Residue replacements in an antibody Fv designed against a PH domain-containing protein

The target is a PH domain-containing protein from Pseudomonadota.

Target sequence: MAQVTELSKIRVPLGGQQIELQQIDHAEDGMSLLRIRIREGRRFTIFDIDPDTAQQWAQAMQHWADSQRRA

Starting Fv, numbered sequentially along each chain: VH: QVQLVQSGAEVKKPGSSVKVSCKASGGNISYLLISWVRQAPGQGLEWMGGILPALSILNYAQKFQGRVTITADESTSTAYMELSSLRSEDTAVYYCARARVSRNGNIWVLDPLMDIWGQGTTVTVSS VL: QSALTQPASVSASPGQSITISCTGTSSNIGAWDDVSWYQQHPGKAPKLLIFDVSKRPSGVSHRFSGSKSGNTASLTISGLQAEDEADYYCASLDTSERFVFGTGTKVTVL

Predicted starting complex, target first:
């Protein structure tokens, strides 16, 4: 079993979805993965991404959020 | 078609432990979400916890935290539930059940509904 | 973890309809539309009857229907038949990702 570390959990007010981030450590790989968990009622959607993909996605999200706050 | 076959009935003394097995056929235990549910005589169903090995998911009900250990042996396609410090109140039928899991590449969808059940294992705790 | 509250028993004659209530809290029944119902005949393992409040798995009779309002879910059995005599349990996955069952209802067909 891999080591799982909780990182963050946020709620989407509009739909009530829960978005959770976890760190996954597999002993044989050495590289940590970022697990994304999305809960919609009883359903969980789960996938893991590498650090470079996480960085790229985070930058896109930040850019979009900044564009919405500027008047 | 997944089938779950459980180990046979057990008689235990208070203070001891019991380990119930649940062998999955028609599927790989690594990719099954297996829950454990017990039912005391004349009582209702009580969820104890669950495991999904491939995603390293392991959850316990708060009531059993510290007394229950749920594991899986992927080489034998078998899940286990061990309950320690047994009391007479632990006399029950213990079920394993599979929840639906689907997978498309690296994306997993979990629907924790127990749609396939084992036959049950009777555990009797008596002095 | 608190069990969801159900009536201990309900009885009716063949052909009648019955409704079983299942009351929880805002952290389980009231949080999402994810209530499920299980049927258990004596000496048998439970069987999934209803999921997502009102949906039936393939092979479950249309005589079984479900609904929810606020923190209370309901299972209705119409056209009651002898084989419906069983125990019925509601369930929900709570906001802490723990599965919680109801206290159970024994249905007796008179």
């Amino acid at each position: 079993m891999a080591q799982v570390t909780e990182l963050s959990k946020i709620r989407v007010p509009l739909g009530g979805q829960q978005i959770e981030l976890q760190q996954i450590d597999h002993a044989e790989d050495g590289m940590s993965l970022l697990r994304i968990r999305i809960r919609e009622g009883r359903r969980f959607t789960i996938f893991d991404i590498d650090p470079d993909t996480a960085q790229q996605w985070a930058q896109a999200m930040q850019h979009w959020a900044d564009s919405q706050r500027r008047a | 078609q997944v089938q779950l076959v459980q180990s046979g009935a057990e008689v235990k003394k208070p203070g001891s432990s019991v380990k119930v097995s649940c062998k999955a056929s028609g599927g790989n235990i690594s990719y099954l979400l297996i829950s454990w549910v017990r039912q005391a005589p004349g009582q209702g169903l009580e969820w104890m916890g669950g495991i999904l090995p491939a995603l390293s998911i392991l959850n316990y009900a708060q009531k059993f935290q510290g007394r229950v250990t749920i594991t899986a042996d992927e080489s034998t396609s078998t899940a286990y539930m061990e309950l320690s410090s047994l009391r007479s109140e632990d006399t029950a039928v213990y079920y394993c059940a599979r929840a639906r899991v689907s997978r498309n590449g690296n994306i997993w969808v979990l629907d924790p509904l127990m749609d396939i059940w084992g036959q049950g294992t009777t555990v009797t705790v008596s002095s | 973890q608190s069990a969801l509250t159900q009536p201990a028993s309900v009885s009716a004659s063949p052909g009648q309809s019955i409704t079983i209530s299942c009351t929880g809290t805002s952290s389980n029944i009231g949080a999402w539309d994810d209530v499920s119902w299980y049927q258990q005949h004596p000496g048998k393992a439970p069987k999934l009857l209803i999921f997502d409040v009102s949906k039936r798995p393939s092979g479950v009779s249309h005589r079984f229907s479900g609904s929810k309002s606020g923190n209370t879910a309901s299972l209705t059995i119409s056209g009651l038949q002898a084989e419906d005599e069983a125990d019925y349990y509601c369930a929900s996955l709570d906001t802490s990702e723990r599965f919680v069952f109801g206290t159970g209802t024994k249905v007796t067909v008179l």

All structures and binding changes are computed predictions, not laboratory measurements.

The first trial pairs heavy-chain V109L with light-chain D52Q, which presumably makes the binder inferior to the baseline, here the starting design, in predicted binding. Heavy-chain L109 rests against target R43 as the valine does. Light-chain Q52 stays against target R42, but a hydrogen bond replaces the salt bridge. The lost charge pairing is a plausible cause, although neither replacement is tested alone.

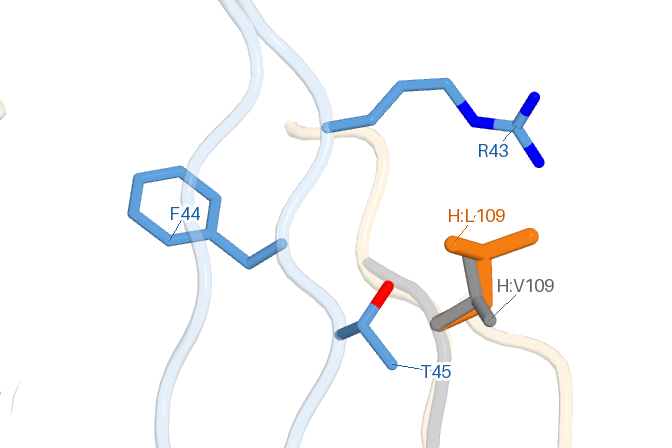
Heavy-chain V109L, with the old side chain in gray, the new one in orange and target R43, F44 and T45 in blue. Each close-up shows one of several predicted models, with close polar atoms joined by dashes; the text follows the consensus of the predictions, so the two can differ.

When heavy-chain L55P is applied, binding is expected to weaken. In CDR-H2, the leucine lies against target R35 and I46. Proline keeps the I46 contact and the backbone hydrogen bond to R35 but gives up the packing against that arginine. A new contact between heavy-chain W108 and target I46 apparently does not compensate.

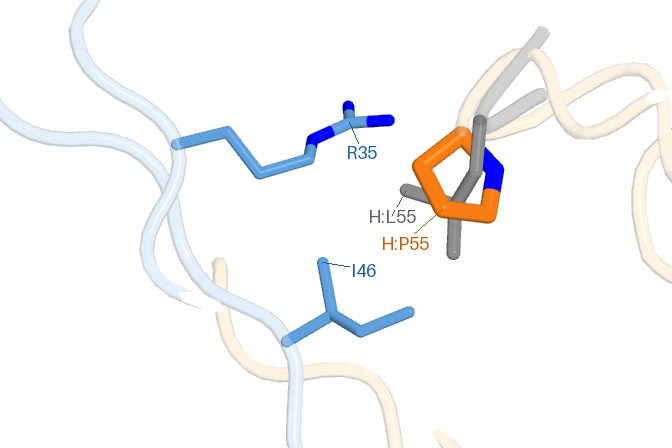
Heavy-chain L55P with target R35 and I46.

In the heavy-chain V109D variant, predicted recognition of the target is about equal to that of the baseline. This CDR-H3 residue trades packing against target R43 for a hydrogen bond to target T45. The exchange seems roughly even, suggesting that the position need not be hydrophobic. The replacement is not kept.

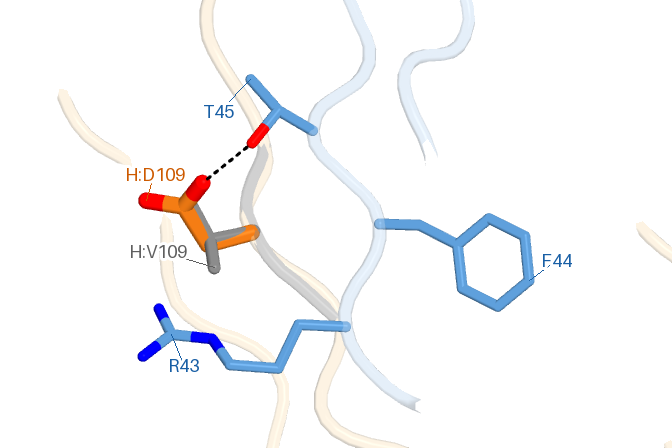
Heavy-chain V109D with target R43, F44 and T45.

Heavy-chain S56L with light-chain D34E leaves modelled binding on par with the baseline, and neither is retained. Heavy-chain L56 loses target M1 and the hydrogen bond to A2, settling against A2, V4 and I24. Light-chain E34 adds a salt bridge to target R39 and a hydrogen bond to the R42 backbone. Meanwhile, heavy-chain W108 and L110 lose their backbone pairing with the target, and heavy-chain N106 pairs with target I46 instead. Gains and losses may cancel.

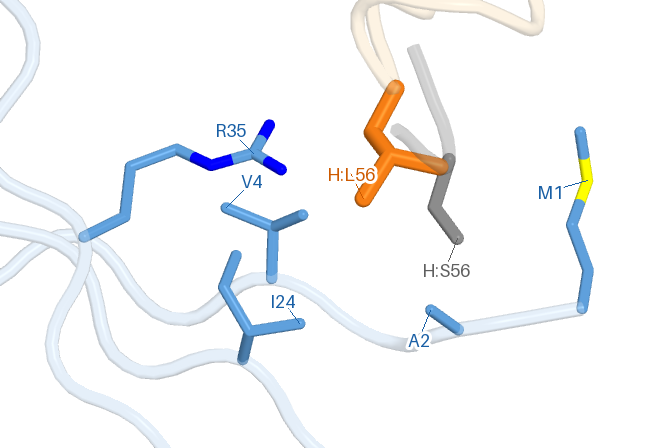
Heavy-chain S56L with target M1, A2, V4, I24 and R35.

With heavy-chain L55V, the predicted hold on the target weakens. Valine keeps the backbone hydrogen bond to target R35 and the contact with I46, but no longer lies against R35. Heavy-chain S56, L110 and D111 also lose packing, despite gains on the light chain. Hydrophobicity alone therefore seems insufficient, and leucine's shape may matter.

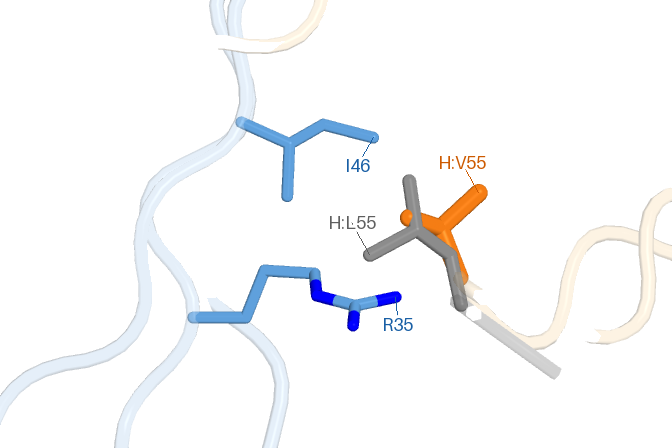
Heavy-chain L55V with target R35 and I46.

In the light-chain L93D variant, computed recognition is poorer than in the baseline. This CDR-L3 leucine sits against target R39 and F44 and hydrogen-bonds to R39 through its backbone. Aspartate only grazes R39, and heavy-chain P112 parts from target F44. Despite the nearby arginine, the site appears to favor nonpolar packing over a complementary charge.

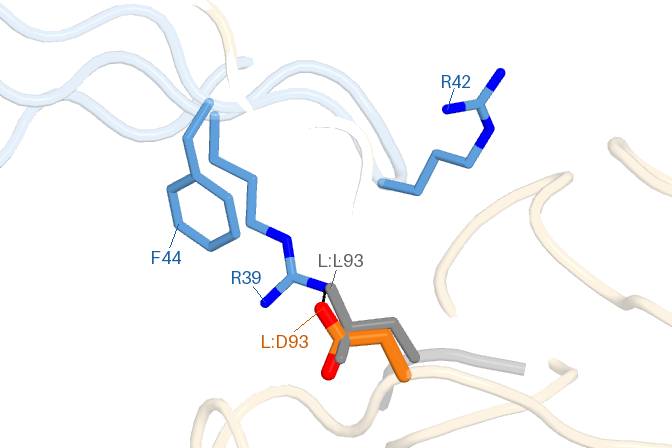
Light-chain L93D with target R39, R42 and F44.

Combining heavy-chain L110A with light-chain L93F makes the binder inferior to the baseline in predicted binding. Heavy-chain A110 preserves its backbone pairing and packing with target F44 but falls short of I46. Light-chain F93 leaves target R39 and F44 for R42, while heavy-chain P112 and light-chain E97 also lose target F44. Either replacement could be disturbing the fit around this hydrophobic patch.

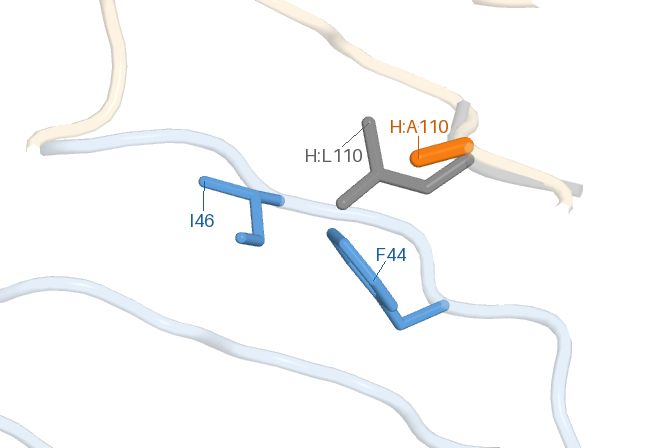
Heavy-chain L110A with target F44 and I46.

When heavy-chain L55Y and light-chain D34T are applied together, binding is expected to weaken sharply. In the baseline, the leucine contacts target R35 and I46, and the CDR-L1 aspartate contacts target R42. The variant cannot be placed reliably on the target, so its contacts cannot explain the loss.

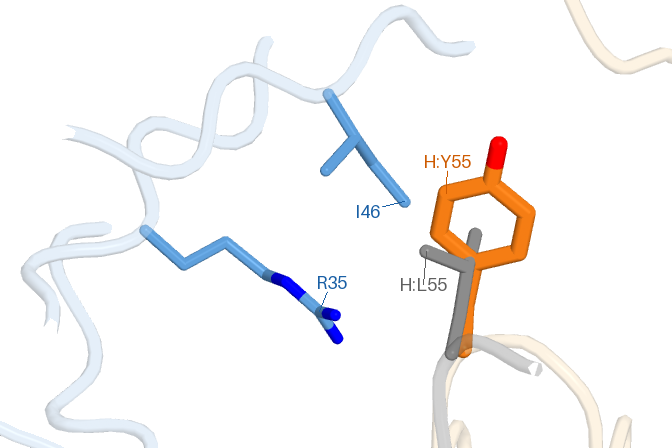
Heavy-chain L55Y with target R35 and I46.

In the variant carrying heavy-chain L55F and W108F, predicted recognition falls below the baseline. Heavy-chain F55, like proline and valine, retains target I46 but loses the packing against R35. In CDR-H3, F108 only skims target F44 and I46, and the backbone hydrogen bond to I46 disappears. Both losses may contribute.

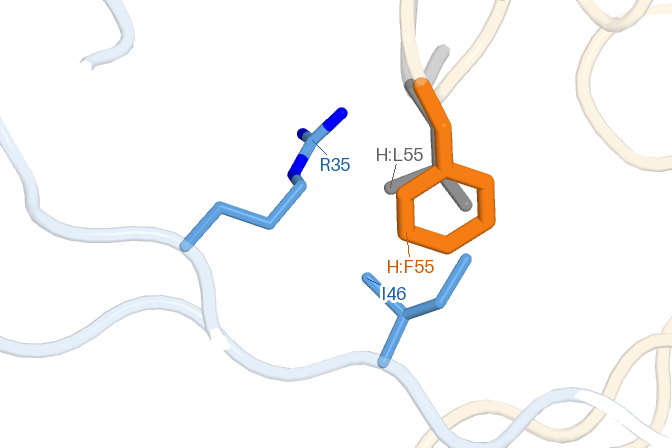
Heavy-chain L55F with target R35 and I46.

Light-chain E97K is predicted to make the Fv an inferior binder to the baseline. The CDR-L3 glutamate forms a salt bridge with target R37 while sitting near the like-charged target E20. Lysine bridges to E20 instead and lies against R37, and heavy-chain R100 now approaches target R42. Reversing the charge thus seems to relieve one repulsion at the price of others.

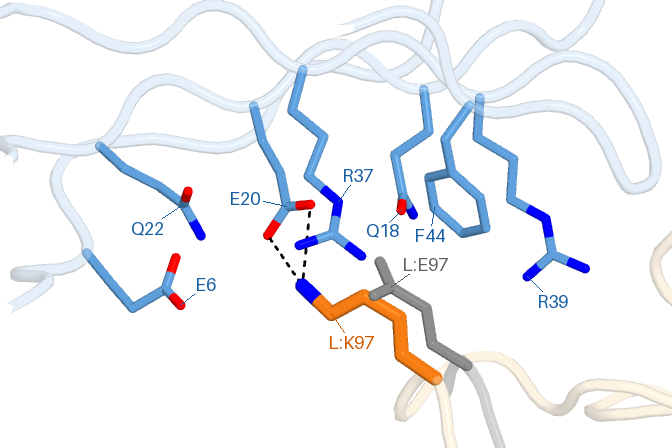
Light-chain E97K with target residues including E20, R37, R39 and F44.

When heavy-chain L113W is introduced, modelled binding weakens greatly. The CDR-H3 leucine lies against target R42, whereas the tryptophan variant yields no dependable arrangement of the complex. The large ring may not fit beside the arginine, but no contacts are available to support this.

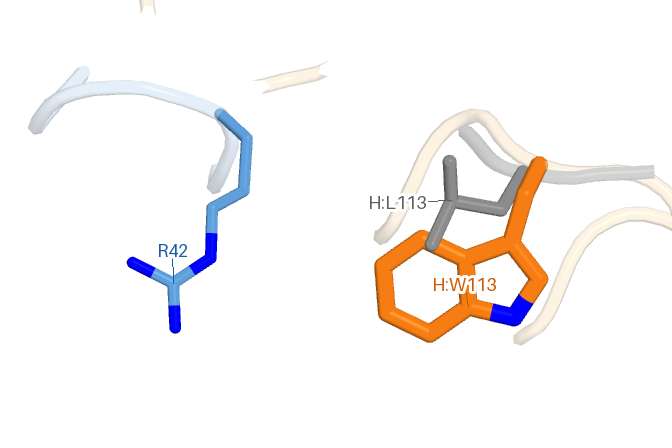
Heavy-chain L113W with target R42.

In the variant with heavy-chain L55D and light-chain W32Q, predicted recognition is far poorer than in the baseline. The leucine normally covers target R35 and I46, and the CDR-L1 tryptophan covers target R39 and G41. Both replacements remove nonpolar surface, which may be costly, but the modelled complex is too uncertain to show a cause.

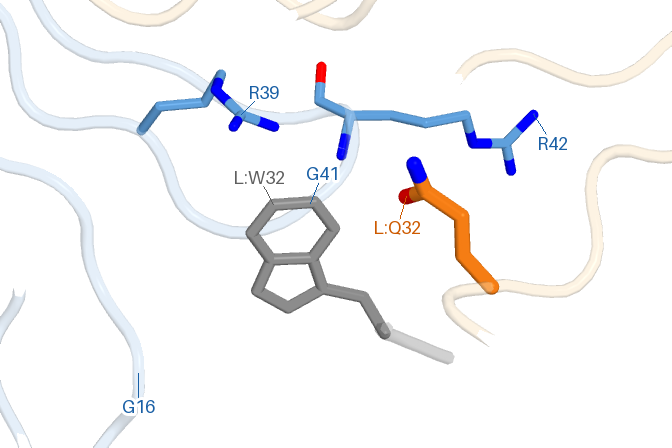
Light-chain W32Q with target G16, R39, G41 and R42.

Heavy-chain P53Q makes the binder superior to the baseline in predicted binding and is carried forward. Proline and glutamine alike only brush target M1, but nearby heavy-chain L58 now settles against that methionine. Removing the rigid proline may let CDR-H2 adjust, which would make the benefit indirect.

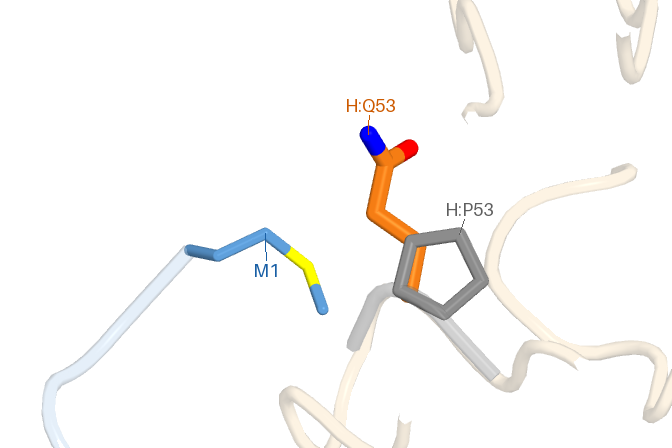
Heavy-chain P53Q with target M1.

When light-chain F99W is added, binding is expected to strengthen, and the replacement joins the baseline. Neither aromatic residue at this CDR-L3 position touches the target consistently, and heavy-chain D111 even loses its salt bridge to target R43. The contacts do not explain the gain.

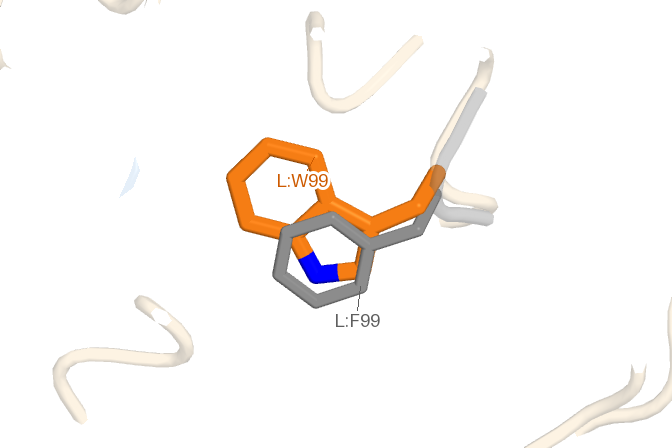
Light-chain F99W, with no target residue near enough to be drawn.

In the variant with heavy-chain L113V and light-chain D52E, computed recognition is poorer than in the updated baseline. The shorter valine nearly loses touch with target R42, and light-chain L93 no longer leans on it. The CDR-L2 glutamate keeps the salt bridge to that arginine and adds packing. A poorer fit around target R42 is plausible, but cannot be assigned to either replacement.

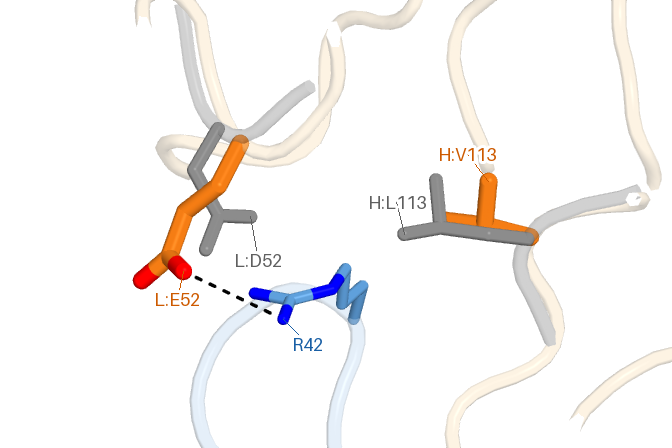
Light-chain D52E and heavy-chain L113V with target R42.

Heavy-chain N106L leaves the binder inferior to the baseline in modelled binding. Both asparagine and leucine make only marginal contact with target I46 and F47, so the interface offers no clear explanation. An effect on the shape of CDR-H3 is possible.

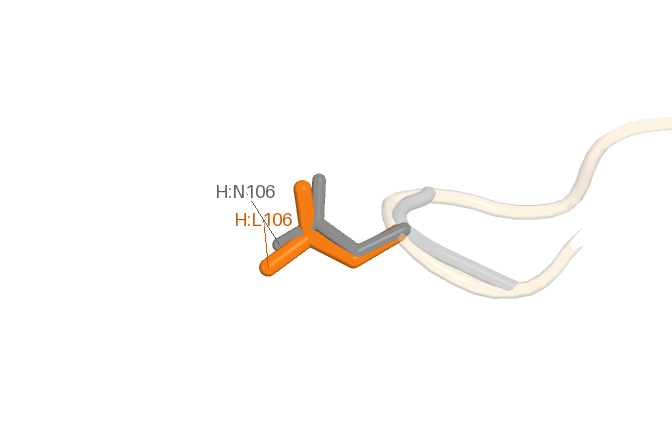
Heavy-chain N106L, with no target residue near enough to be drawn.

When heavy-chain L52F and P112Y are applied, binding is predicted to strengthen, and both enter the baseline. Heavy-chain position 52 has no lasting target contact before or after. Heavy-chain Y112 keeps the packing against target R42 and F44 and adds a backbone-to-backbone hydrogen bond with R42, perhaps because tyrosine has the amide hydrogen that proline lacks. Heavy-chain D111 regains its salt bridge to target R43, while heavy-chain L110 loses its packing against target F44. Extended backbone pairing could explain the gain, but the two replacements are not tested separately.

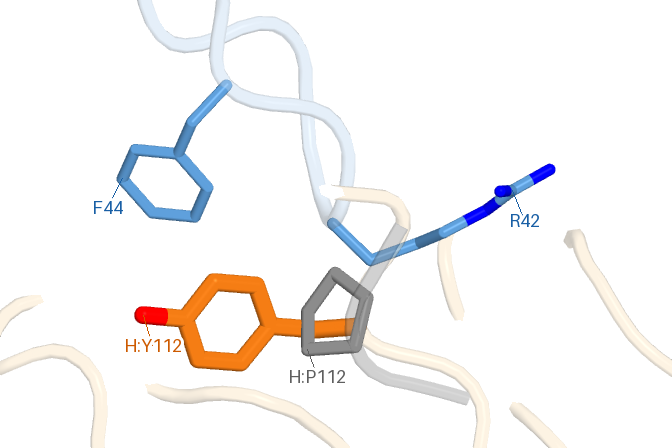
Heavy-chain P112Y with target R42 and F44.

In the variant with heavy-chain L55D and S56Y, predicted recognition is far poorer than in the baseline. The aspartate exchanges packing against target R35 for a salt bridge. The tyrosine reaches target I24 and hydrogen-bonds to H26, but gives up M1 and the hydrogen bond to the A2 backbone. The new polar contacts may not repay the cost of shedding water, though the contacts do not account for so large a drop.

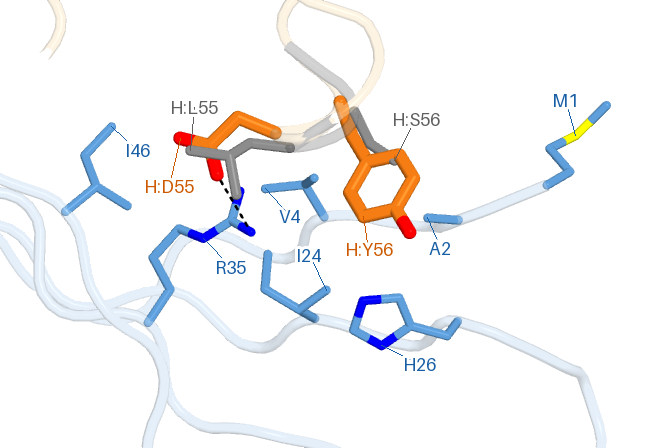
Heavy-chain S56Y and L55D with target M1, A2, V4, I24, H26, R35 and I46.

The best design overall carries heavy-chain L52F, P53Q and P112Y together with light-chain F99W. It is predicted to bind far better than the starting design, and its interface is modelled with confidence.

Final sequence: VH: QVQLVQSGAEVKKPGSSVKVSCKASGGNISYLLISWVRQAPGQGLEWMGGIFQALSILNYAQKFQGRVTITADESTSTAYMELSSLRSEDTAVYYCARARVSRNGNIWVLDYLMDIWGQGTTVTVSS VL: QSALTQPASVSASPGQSITISCTGTSSNIGAWDDVSWYQQHPGKAPKLLIFDVSKRPSGVSHRFSGSKSGNTASLTISGLQAEDEADYYCASLDTSERWVFGTGTKVTVL

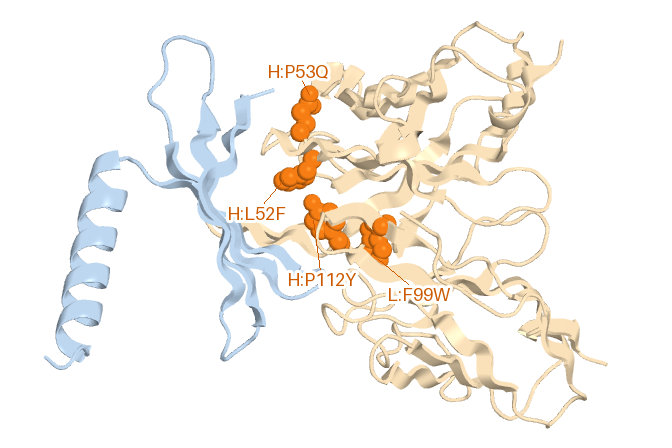
The final complex, with the target in pale blue, the binder in pale orange and the side chains that differ from the start as orange spheres.

The predictions favor a binder whose CDR-H3 pairs backbone to backbone with target I46, F44 and R42, through heavy-chain W108, L110 and Y112. Around this pairing they favor well-fitted nonpolar side chains: heavy-chain L55 against target R35 and I46, heavy-chain L110 against target I46, heavy-chain L113 against target R42, light-chain L93 against target R39 and F44, and light-chain W32 over target R39 and G41. The small, polar heavy-chain S56 hydrogen-bonds near the target's N-terminus.

The target's arginines are best matched in the models by acidic residues, with heavy-chain D111 meeting R42 and R43, and light-chain D34, D52 and E97 meeting R39, R42 and R37, respectively. Heavy-chain position 109 accepts valine or aspartate, and positions with little direct contact can still help, as heavy-chain Q53 and light-chain W99 suggest.

The predictions disfavor replacing heavy-chain L55, enlarging heavy-chain L113 to tryptophan, placing leucine at heavy-chain position 106 and reversing the charge of light-chain E97. They also argue against turning a packed leucine into aspartate merely because a target arginine is close.